The target is a bacterial transcriptional regulator of the Fur family, possibly just one domain of it.

Target sequence: METFVEALRARGLKLTHQRLEIFREIAQTEDHPDAETIFNCVRTRMPTVSLDTVYRTLALLEQGHLISRVEVLPARVRFDANTDHHHHFICTECGLIRDFYSRELEDFSTPVSVRRLGDVKTIHIQLRGVCKACAAQKRGTEQVT

The site consists of helical surfaces and neighbouring loops in the target's N-terminal half. A 63-residue minibinder faces it with two helices and their connecting loop.

Starting binder: GGNEEEEKKELRELIKPLAEFLKELAELIREAIEKGKSPYRIRRLATWYMVFMELFPDMAAEQ

In silico complex, binder last:
Amino acid sequence: METFVEALRARGLKLTHQRLEIFREIAQTEDHPDAETIFNCVRTRMPTVSLDTVYRTLALLEQGHLISRVEVLPARVRFDANTDHHHHFICTECGLIRDFYSRELEDFSTPVSVRRLGDVKTIHIQLRGVCKACAAQKRGTEQVT
Amino acid sequence: GGNEEEEKKELRELIKPLAEFLKELAELIREAIEKGKSPYRIRRLATWYMVFMELFPDMAAEQ
Repeated sequence: METFVEALRARGLKLTHQRLEIFREIAQTEDHPDAETIFNCVRTRMPTVSLDTVYRTLALLEQGHLISRVEVLPARVRFDANTDHHHHFICTECGLIRDFYSRELEDFSTPVSVRRLGDVKTIHIQLRGVCKACAAQKRGTEQVT
Repeated sequence: GGNEEEEKKELRELIKPLAEFLKELAELIREAIEKGKSPYRIRRLATWYMVFMELFPDMAAEQ
């Protein structure tokens, strides 16, 4: 497992003033900013910083386990005519994505720690697993003796 | 020659900013404790402090 220090050393200790400013911004925030938000904040103090530098620095921090990615739906842009709040089931075997609606999840009681942040308007849950078609295909193979 | 001296100057110029960053991490940790922030934030900041402290001796040793 490669640590952040090992990752820097493998790449020649590429610590720079720009990277330190990026680190400072990330350390201070309690938000989950995207790269462009970080870029805009750093740019006010270091106008020569590029968005590419921010992306590379974030990748380095992630590789060193100092940050983690907040993942959303797969990278394909989709226009959803259904404006109701809904959740997603994602098959890790075939990539199937299905919307679902759950009264049980609508009745979910918001934890106290979240209620202090504000009023929760929506909850979007991603369930990852194996769809019935993929599961049946595996069971059929295993049951044949 | 001259390139070696310029590189050493650049490395020395980063030691002070790194030390200032470490001070800032310590201040963020103190603030998080005082304000009762989550243990996760405190642990994350402490992890960052320890990681960046490891860089400090390496940069100084290159002098």

All structures and binding outcomes here are computed, not measured. Each variant makes substitutions in the incumbent, the best binder so far, and is compared with it.

## Variant 1

We put asparagine in place of Leu14, tryptophan in place of Glu24, glutamate in place of Leu55 and tyrosine in place of Asp58. The leucines touch the target's Leu15–His17 stretch and Val5, respectively, and the acids pair with its Arg24 and Arg9. True or false: predicted binding changes very little?

True, so the incumbent stays. Both salt bridges go, but the new rings lie against the same arginines, perhaps compensating.

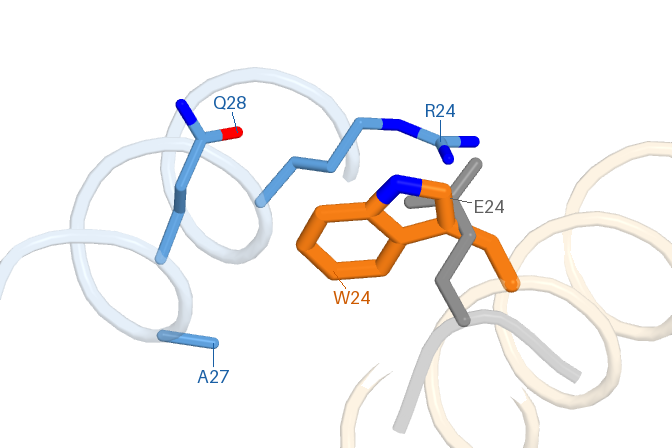
Tryptophan in place of Glu24 by target Arg24, Ala27 and Gln28, with the old side chain gray, the new one orange and target residues blue. Dashes in these pictures mark polar contacts in a single prediction; the text counts only contacts that most of the models share.

## Variant 2

Valine goes in place of Phe21, arginine in place of Glu24, and glutamate in place of both Leu25 and Asp58. Phe21 covers target Phe23, Arg24 and Ala27, Leu25 grazes that alanine, and the acids form salt bridges. Is this a predicted upgrade or downgrade?

A large downgrade, with no reliable docking. Losing the ring and setting arginine opposite the target's Arg24 are both plausible causes.

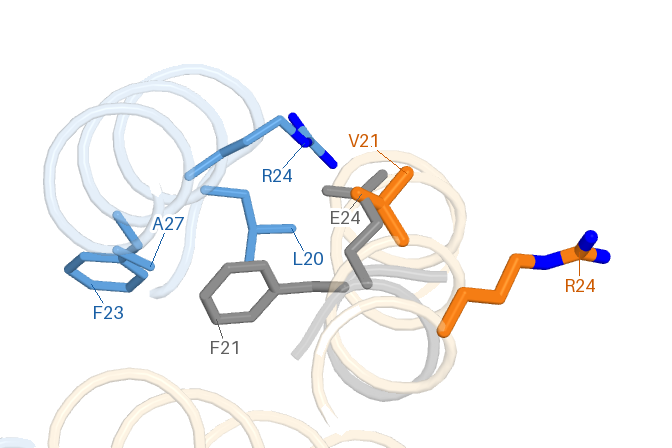
Valine in place of Phe21 and arginine in place of Glu24, overlaid on the earlier pose by target Leu20, Phe23, Arg24 and Ala27.

## Variant 3

This variant has lysine in place of Glu13, isoleucine in place of Leu28 and histidine in place of Arg41. Glu13 brushes target His17, and Leu28 meets target Ala27 and Gln28. Arg41, on the second helix, hydrogen-bonds to the target's backbone from Ala27 to Thr29 and pairs with its Glu30. Do we lose predicted affinity?

Yes, it falls. His41 still touches target Glu30, but the salt bridge and backbone bonds vanish, probably because histidine is shorter and mostly uncharged. The other substitutions may contribute.

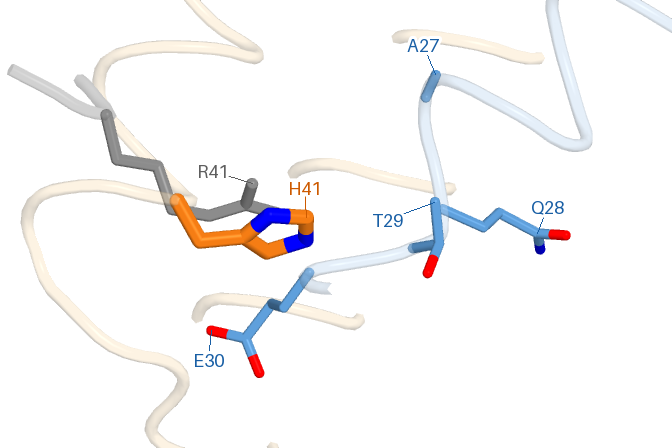
Histidine in place of Arg41 by target Ala27, Gln28, Thr29 and Glu30.

## Variant 4

Consider glutamate in place of Pro17, a first-helix residue that only skims target His17 and Leu20. Would dropping this variant mean missing a better binder?

Yes, it is predicted to bind better and becomes the incumbent. Glu17 rests against both residues, hydrogen-bonds to the histidine and forms a salt bridge with target Arg24, apparently outweighing the nearby negative charge of target Glu21. Removing proline may also steady the helix.

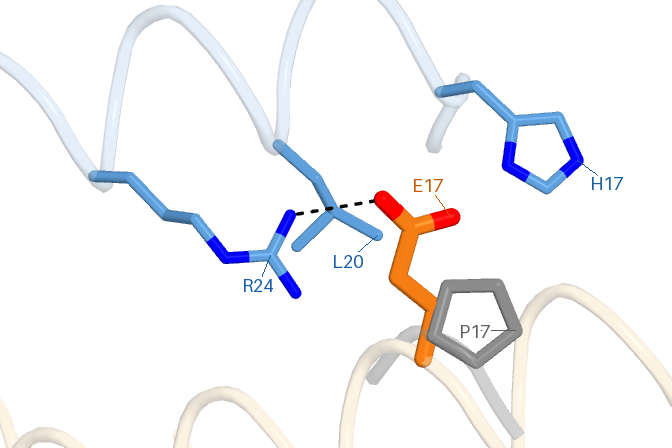
Glutamate in place of Pro17 by target His17, Leu20 and Arg24.

## Variant 5

We try lysine in place of Glu13, arginine in place of Phe21, glutamine in place of Arg41 and tryptophan in place of Asp58. The old residues meet, in order, the target's His17, the patch around Phe23, Glu30 and Arg9. Does predicted binding get worse or better?

Much worse, with no convincing complex. A charge on a largely greasy patch and the loss of the binder's Arg41 could each be responsible.

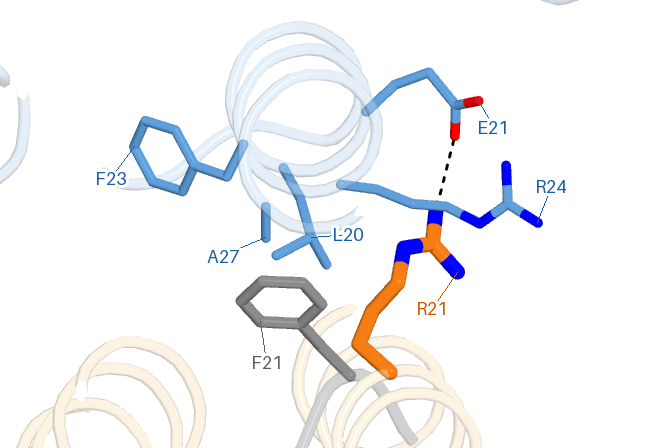
Arginine in place of Phe21 by target Leu20, Glu21, Phe23, Arg24 and Ala27.

## Variant 6

Leucine goes in place of Glu17, methionine in place of Leu18, and tyrosine in place of both Leu28 and Met59. Glu17 bonds to target His17 and Arg24, Leu28 touches target Ala27 and Gln28, and the others touch target Leu15. True or false: predicted binding hardly moves?

True, and the incumbent holds. Leu17 gives up the polar bonds, but Met18 reaches target Leu20, and the tyrosines hydrogen-bond to target Gln28 and the Leu15 backbone. Gains and losses may cancel.

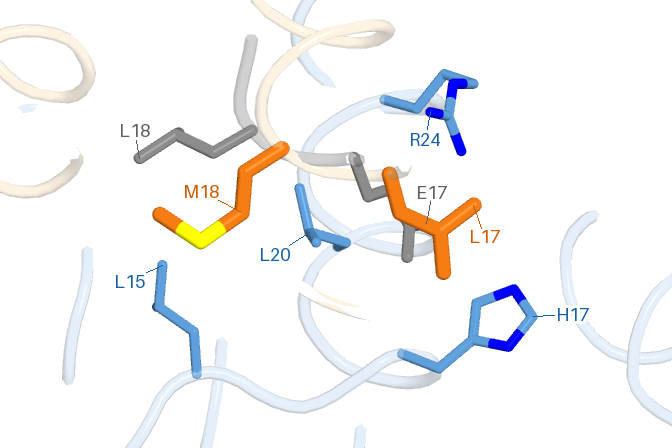
Leucine in place of Glu17 and methionine in place of Leu18 by target Leu15, His17, Leu20 and Arg24.

## Variant 7

Take leucine in place of Met59, which rests on target Leu15 from late in the second helix. Is that an upgrade or a downgrade?

Neither; the prediction moves sideways. Leu59 only grazes the target's leucine, suggesting that close packing here matters little.

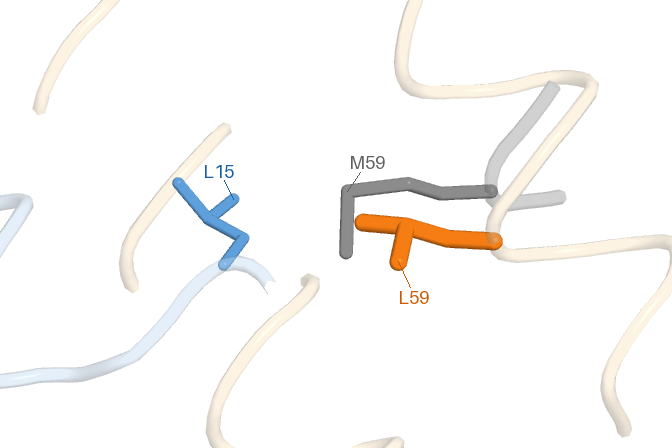
Leucine in place of Met59 by target Leu15.

## Variant 8

We put methionine in place of Glu10, histidine in place of Glu13 and phenylalanine in place of Leu45. The glutamates lightly touch target His17, and the leucine just reaches target Ala27. Does this cost affinity?

Yes, predicted affinity falls sharply. His13 settles against target His17, but binder Leu28 and Lys37 lose their packing. The bulkier Phe45 may disturb that end of the binder, though its effect is not isolated.

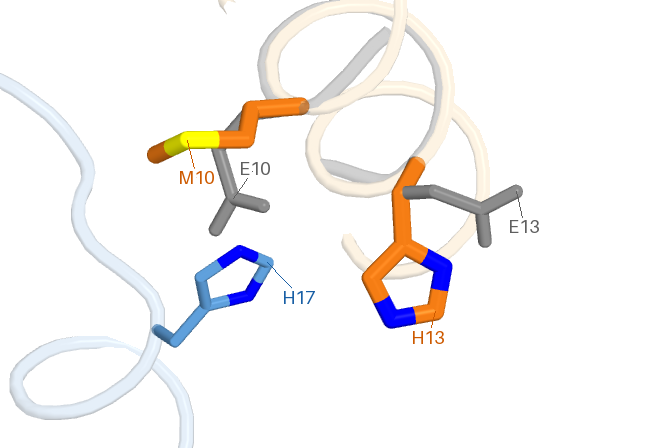
Histidine in place of Glu13 and methionine in place of Glu10 by target His17, with the old binder overlaid on the new pose.

## Variant 9

Now comes histidine in place of Glu13, isoleucine in place of Glu24 and serine in place of Asp58. Glu13 skims target His17, while the other acids pair with target Arg24 and Arg9. Would skipping this variant forfeit a better binder?

No, predicted binding declines. Ile24 still touches its arginine and Ser58 hydrogen-bonds to the other, but both salt bridges disappear. Unlike the rings in variant 1, these side chains may offer too little surface in exchange.

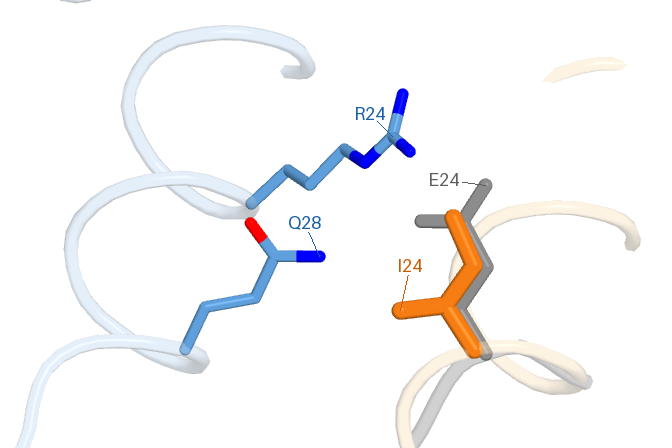
Isoleucine in place of Glu24 by target Arg24 and Gln28, with the old binder overlaid on the new pose.

## Variant 10

Here we have phenylalanine in place of Leu18, and leucine in place of both Phe21 and Lys37. The old residues meet the target's Leu15, the patch around Phe23, and Glu30, respectively. Which way does predicted binding go?

Far down. Phe18 adds target Leu20, but Leu21 lets go of target Leu20 and Ala27, and Leu37, in the binder's loop, cannot form the lysine's salt bridge. Either loss could matter.

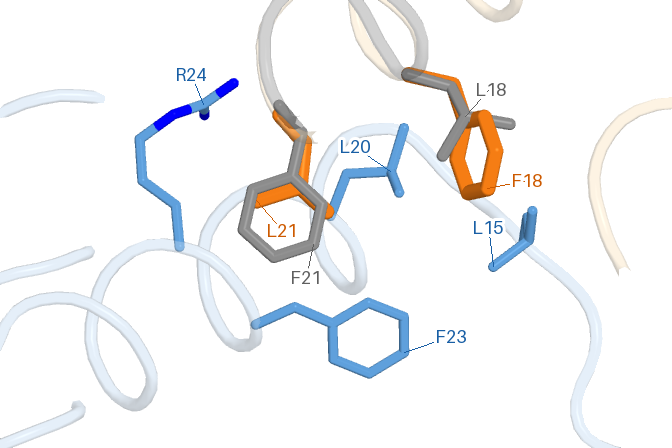
Leucine in place of Phe21 and phenylalanine in place of Leu18 by target Leu15, Leu20, Phe23 and Arg24, with the old binder overlaid on the new pose.

## Variant 11

Suppose we put glutamate in place of Phe52, which sits on the second helix against target Phe4, Phe23 and Leu66. True or false: the prediction is nearly unchanged?

False; modelled binding deteriorates severely, and no dependable pose emerges. Burying a carboxylate among these nonpolar side chains probably strips away its water without supplying a partner.

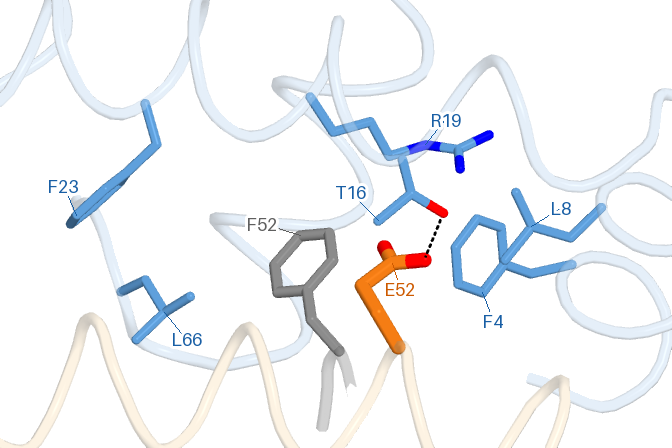
Glutamate in place of Phe52 by target residues including Phe4, Leu8, Phe23 and Leu66.

## Variant 12

Tyrosine goes in place of Glu17, phenylalanine in place of Val51 and glutamate in place of Asp58. Glu17 bonds to target His17 and Arg24, Val51 touches target Phe4 and Leu66, and Asp58 pairs with target Arg9. Is it an upgrade or a downgrade?

A large predicted downgrade. Glu58 keeps its salt bridge, but Tyr17 lacks the polar bonds. Phe51 reaches target Met1 while binder Phe52 loses target Phe4, which suggests crowding.

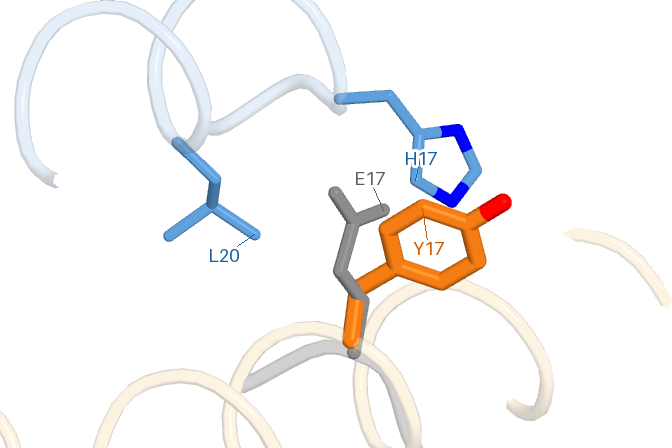
Tyrosine in place of Glu17 by target His17 and Leu20, with the old binder overlaid on the new pose.

## Variant 13

We put arginine in place of both Glu17 and Leu18, asparagine in place of Leu45 and aspartate in place of Glu62. The first three meet the target around His17, at Leu15 and lightly at Ala27, and Glu62 has no lasting contact. Do we lose affinity?

Yes, heavily in the prediction, which finds no settled binding mode. Arg17 may repel target Arg24, and replacing greasy leucines with polar residues may compound the damage.

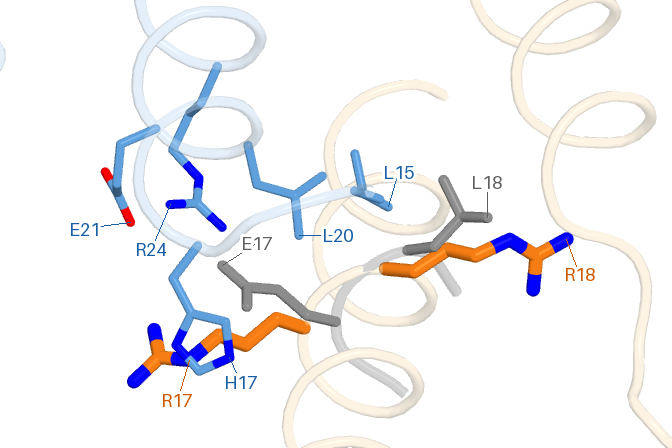
Arginine in place of both Glu17 and Leu18 by target Leu15, His17, Leu20, Glu21 and Arg24.

## Variant 14

This variant carries proline in place of Leu25, asparagine in place of Val51 and serine in place of Met59. The old residues graze target Ala27, touch target Phe4 and Leu66, and touch target Leu15, respectively. If we set it aside, do we miss an improvement?

No, predicted binding is far weaker and the docking uncertain. Proline may break the first helix, and asparagine probably suits its nonpolar surroundings poorly.

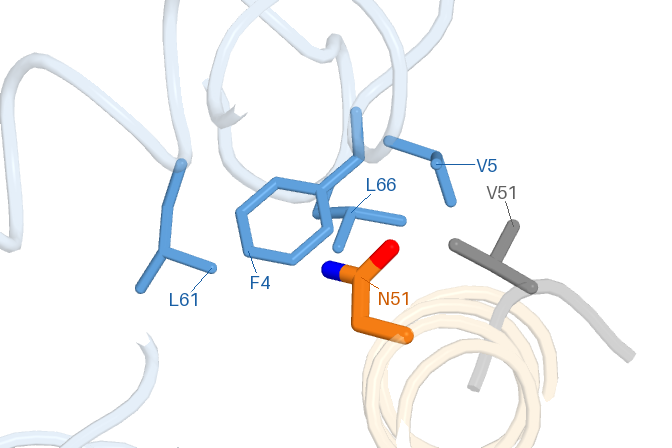
Asparagine in place of Val51, overlaid on the earlier pose by target Phe4, Val5, Leu61 and Leu66.

## Variant 15

Now we try lysine in place of Glu13 by itself, where the glutamate brushes target His17. Is predicted binding worse or better?

Most likely neither. Lys13 lies against the histidine, and the position seems indifferent to charge. The losses in variants 3 and 5 therefore probably come from their other substitutions.

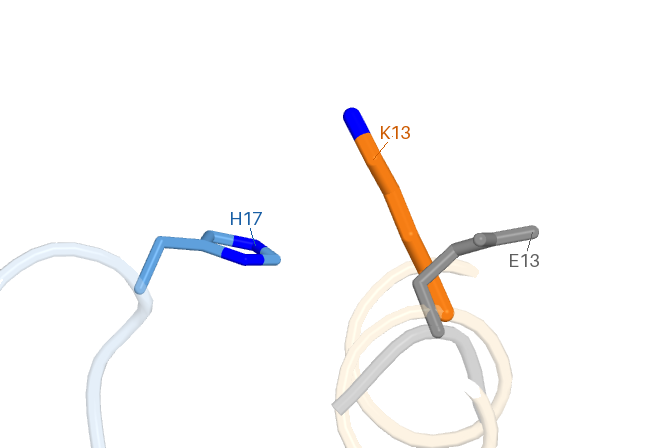
Lysine in place of Glu13 by target His17.

## Variant 16

Take glutamine in place of Leu45, a second-helix residue in only faint contact with target Ala27. True or false: predicted binding changes very little?

False; it deteriorates greatly. Gln45 is just as marginal, and binder Arg41 loses a bond to the target's backbone while binder Arg44 gains one. These contacts hardly explain the drop. Leucine may instead support the binder's own fold.

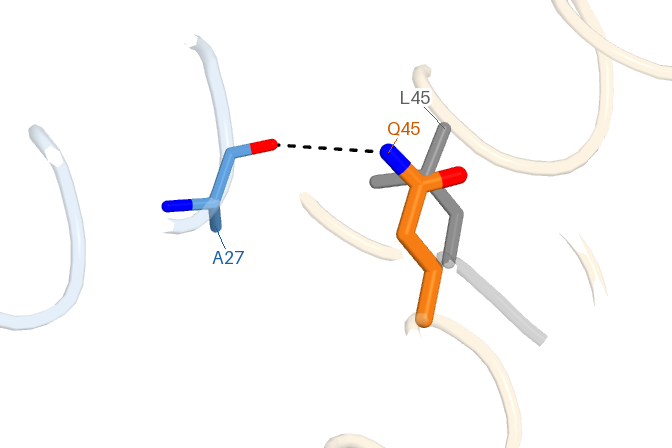
Glutamine in place of Leu45 by target Ala27.

## Variant 17

We put alanine in place of Val51, aspartate in place of Glu54 and glutamate in place of Asp58. Val51 touches target Phe4 and Leu66, Glu54 has no persistent contact in the incumbent, and Asp58 pairs with target Arg9. Is this an upgrade or a downgrade?

A predicted upgrade, and all three carry forward. Ala51 keeps both partners, Glu58 adds target Val5 to its salt bridge, and Asp54 grazes that valine. Binder Leu55 shifts from target Val5 to Leu15. The smaller alanine may let the helix seat better, but the credit belongs to the set.

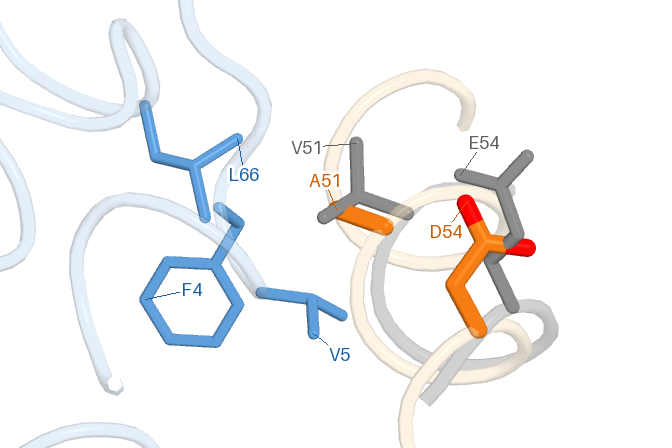
Alanine in place of Val51 and aspartate in place of Glu54 by target Phe4, Val5 and Leu66.

## Variant 18

Methionine goes in place of both Leu14 and Leu28, valine in place of Ile42 and arginine in place of Pro57. Leu14 lies along the target's Leu15–His17 stretch and Leu28 on its Ala27 and Gln28, while the others stay clear. Do we lose affinity?

No, we are predicted to gain it, and this becomes the incumbent. The methionines keep the same partners, Val42 and Arg57 remain off the interface, and binder Leu55 trades target Phe4 for Leu8. The contacts leave the gain unclear, though removing a helical proline may help.

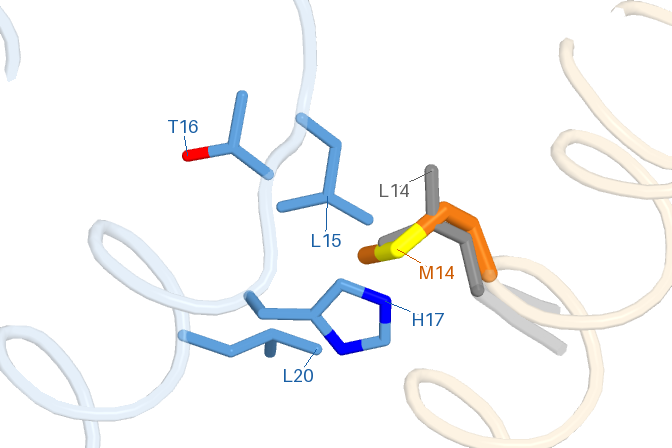
Methionine in place of Leu14 by target Leu15, Thr16, His17 and Leu20.

## Variant 19

We put methionine in place of each of Leu45, Thr47 and Trp48, and isoleucine in place of Phe52. The first two skim target Ala27 and Leu66. Trp48 nestles among target Phe23, Ile26, Ala27, Leu61 and Leu66, hydrogen-bonding to the Leu66 backbone, and Phe52 meets target Phe4 and Phe23. Would leaving it out mean missing a better binder?

No, predicted binding drops steeply. Met48 makes only glancing contacts and no hydrogen bond, and Ile52 loses target Phe4. The smaller side chains probably underfill this hydrophobic surface.

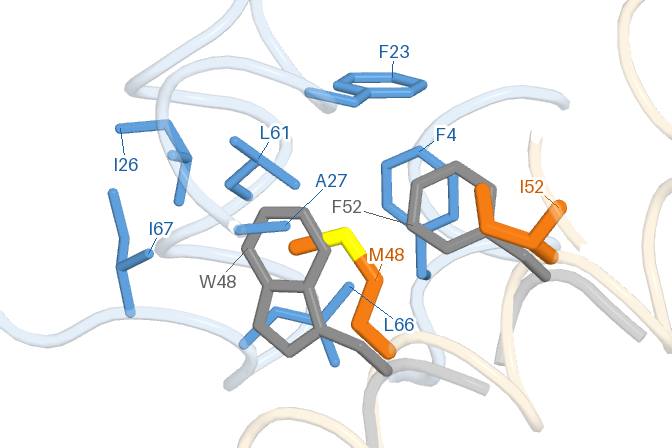
Methionine in place of Trp48 and isoleucine in place of Phe52 by target residues including Phe4, Phe23, Ile26, Leu61 and Leu66.

## What the target asks for

The best design is variant 18, which also carries the substitutions of variants 4 and 17. It is predicted to bind far better than the start, through a confidently modelled interface.

Final binder: GGNEEEEKKELREMIKELAEFLKELAEMIREAIEKGKSPYRVRRLATWYMAFMDLFREMAAEQ

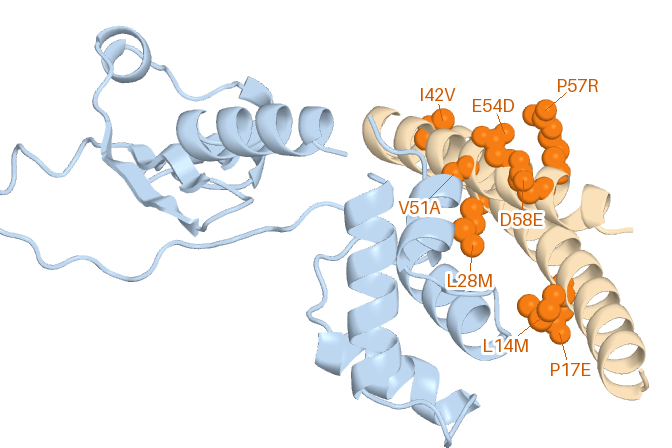
The final complex, with the target pale blue, the binder pale orange and side chains that differ from the start as orange spheres.

The predictions favor aromatic residues at binder positions 21, 48 and 52, gathered around target Phe23. Beside them, small nonpolar Ala51 fits against target Phe4 and Leu66. Binder Met14, Leu18 and Leu55 cover target Leu15, with more latitude at position 59, and Met28 covers target Ala27 and Gln28.

Around this core they favor complementary charge: binder Lys37 and Arg41 at target Glu30, with the arginine also bonding to backbone, and binder Glu24 and Glu58 at target Arg24 and Arg9. Glutamate beats proline at binder position 17, although only its packing on target His17 persists in the final model.

The clearest things to avoid are an acid in place of the binder's Phe52 and glutamine in place of its Leu45, each predicted to be very costly alone. On the less certain evidence of combined substitutions, the predictions also disfavor shrinking the aromatics, bulk or polarity at binder position 51, positive charge facing target Arg24, and new prolines within the helices.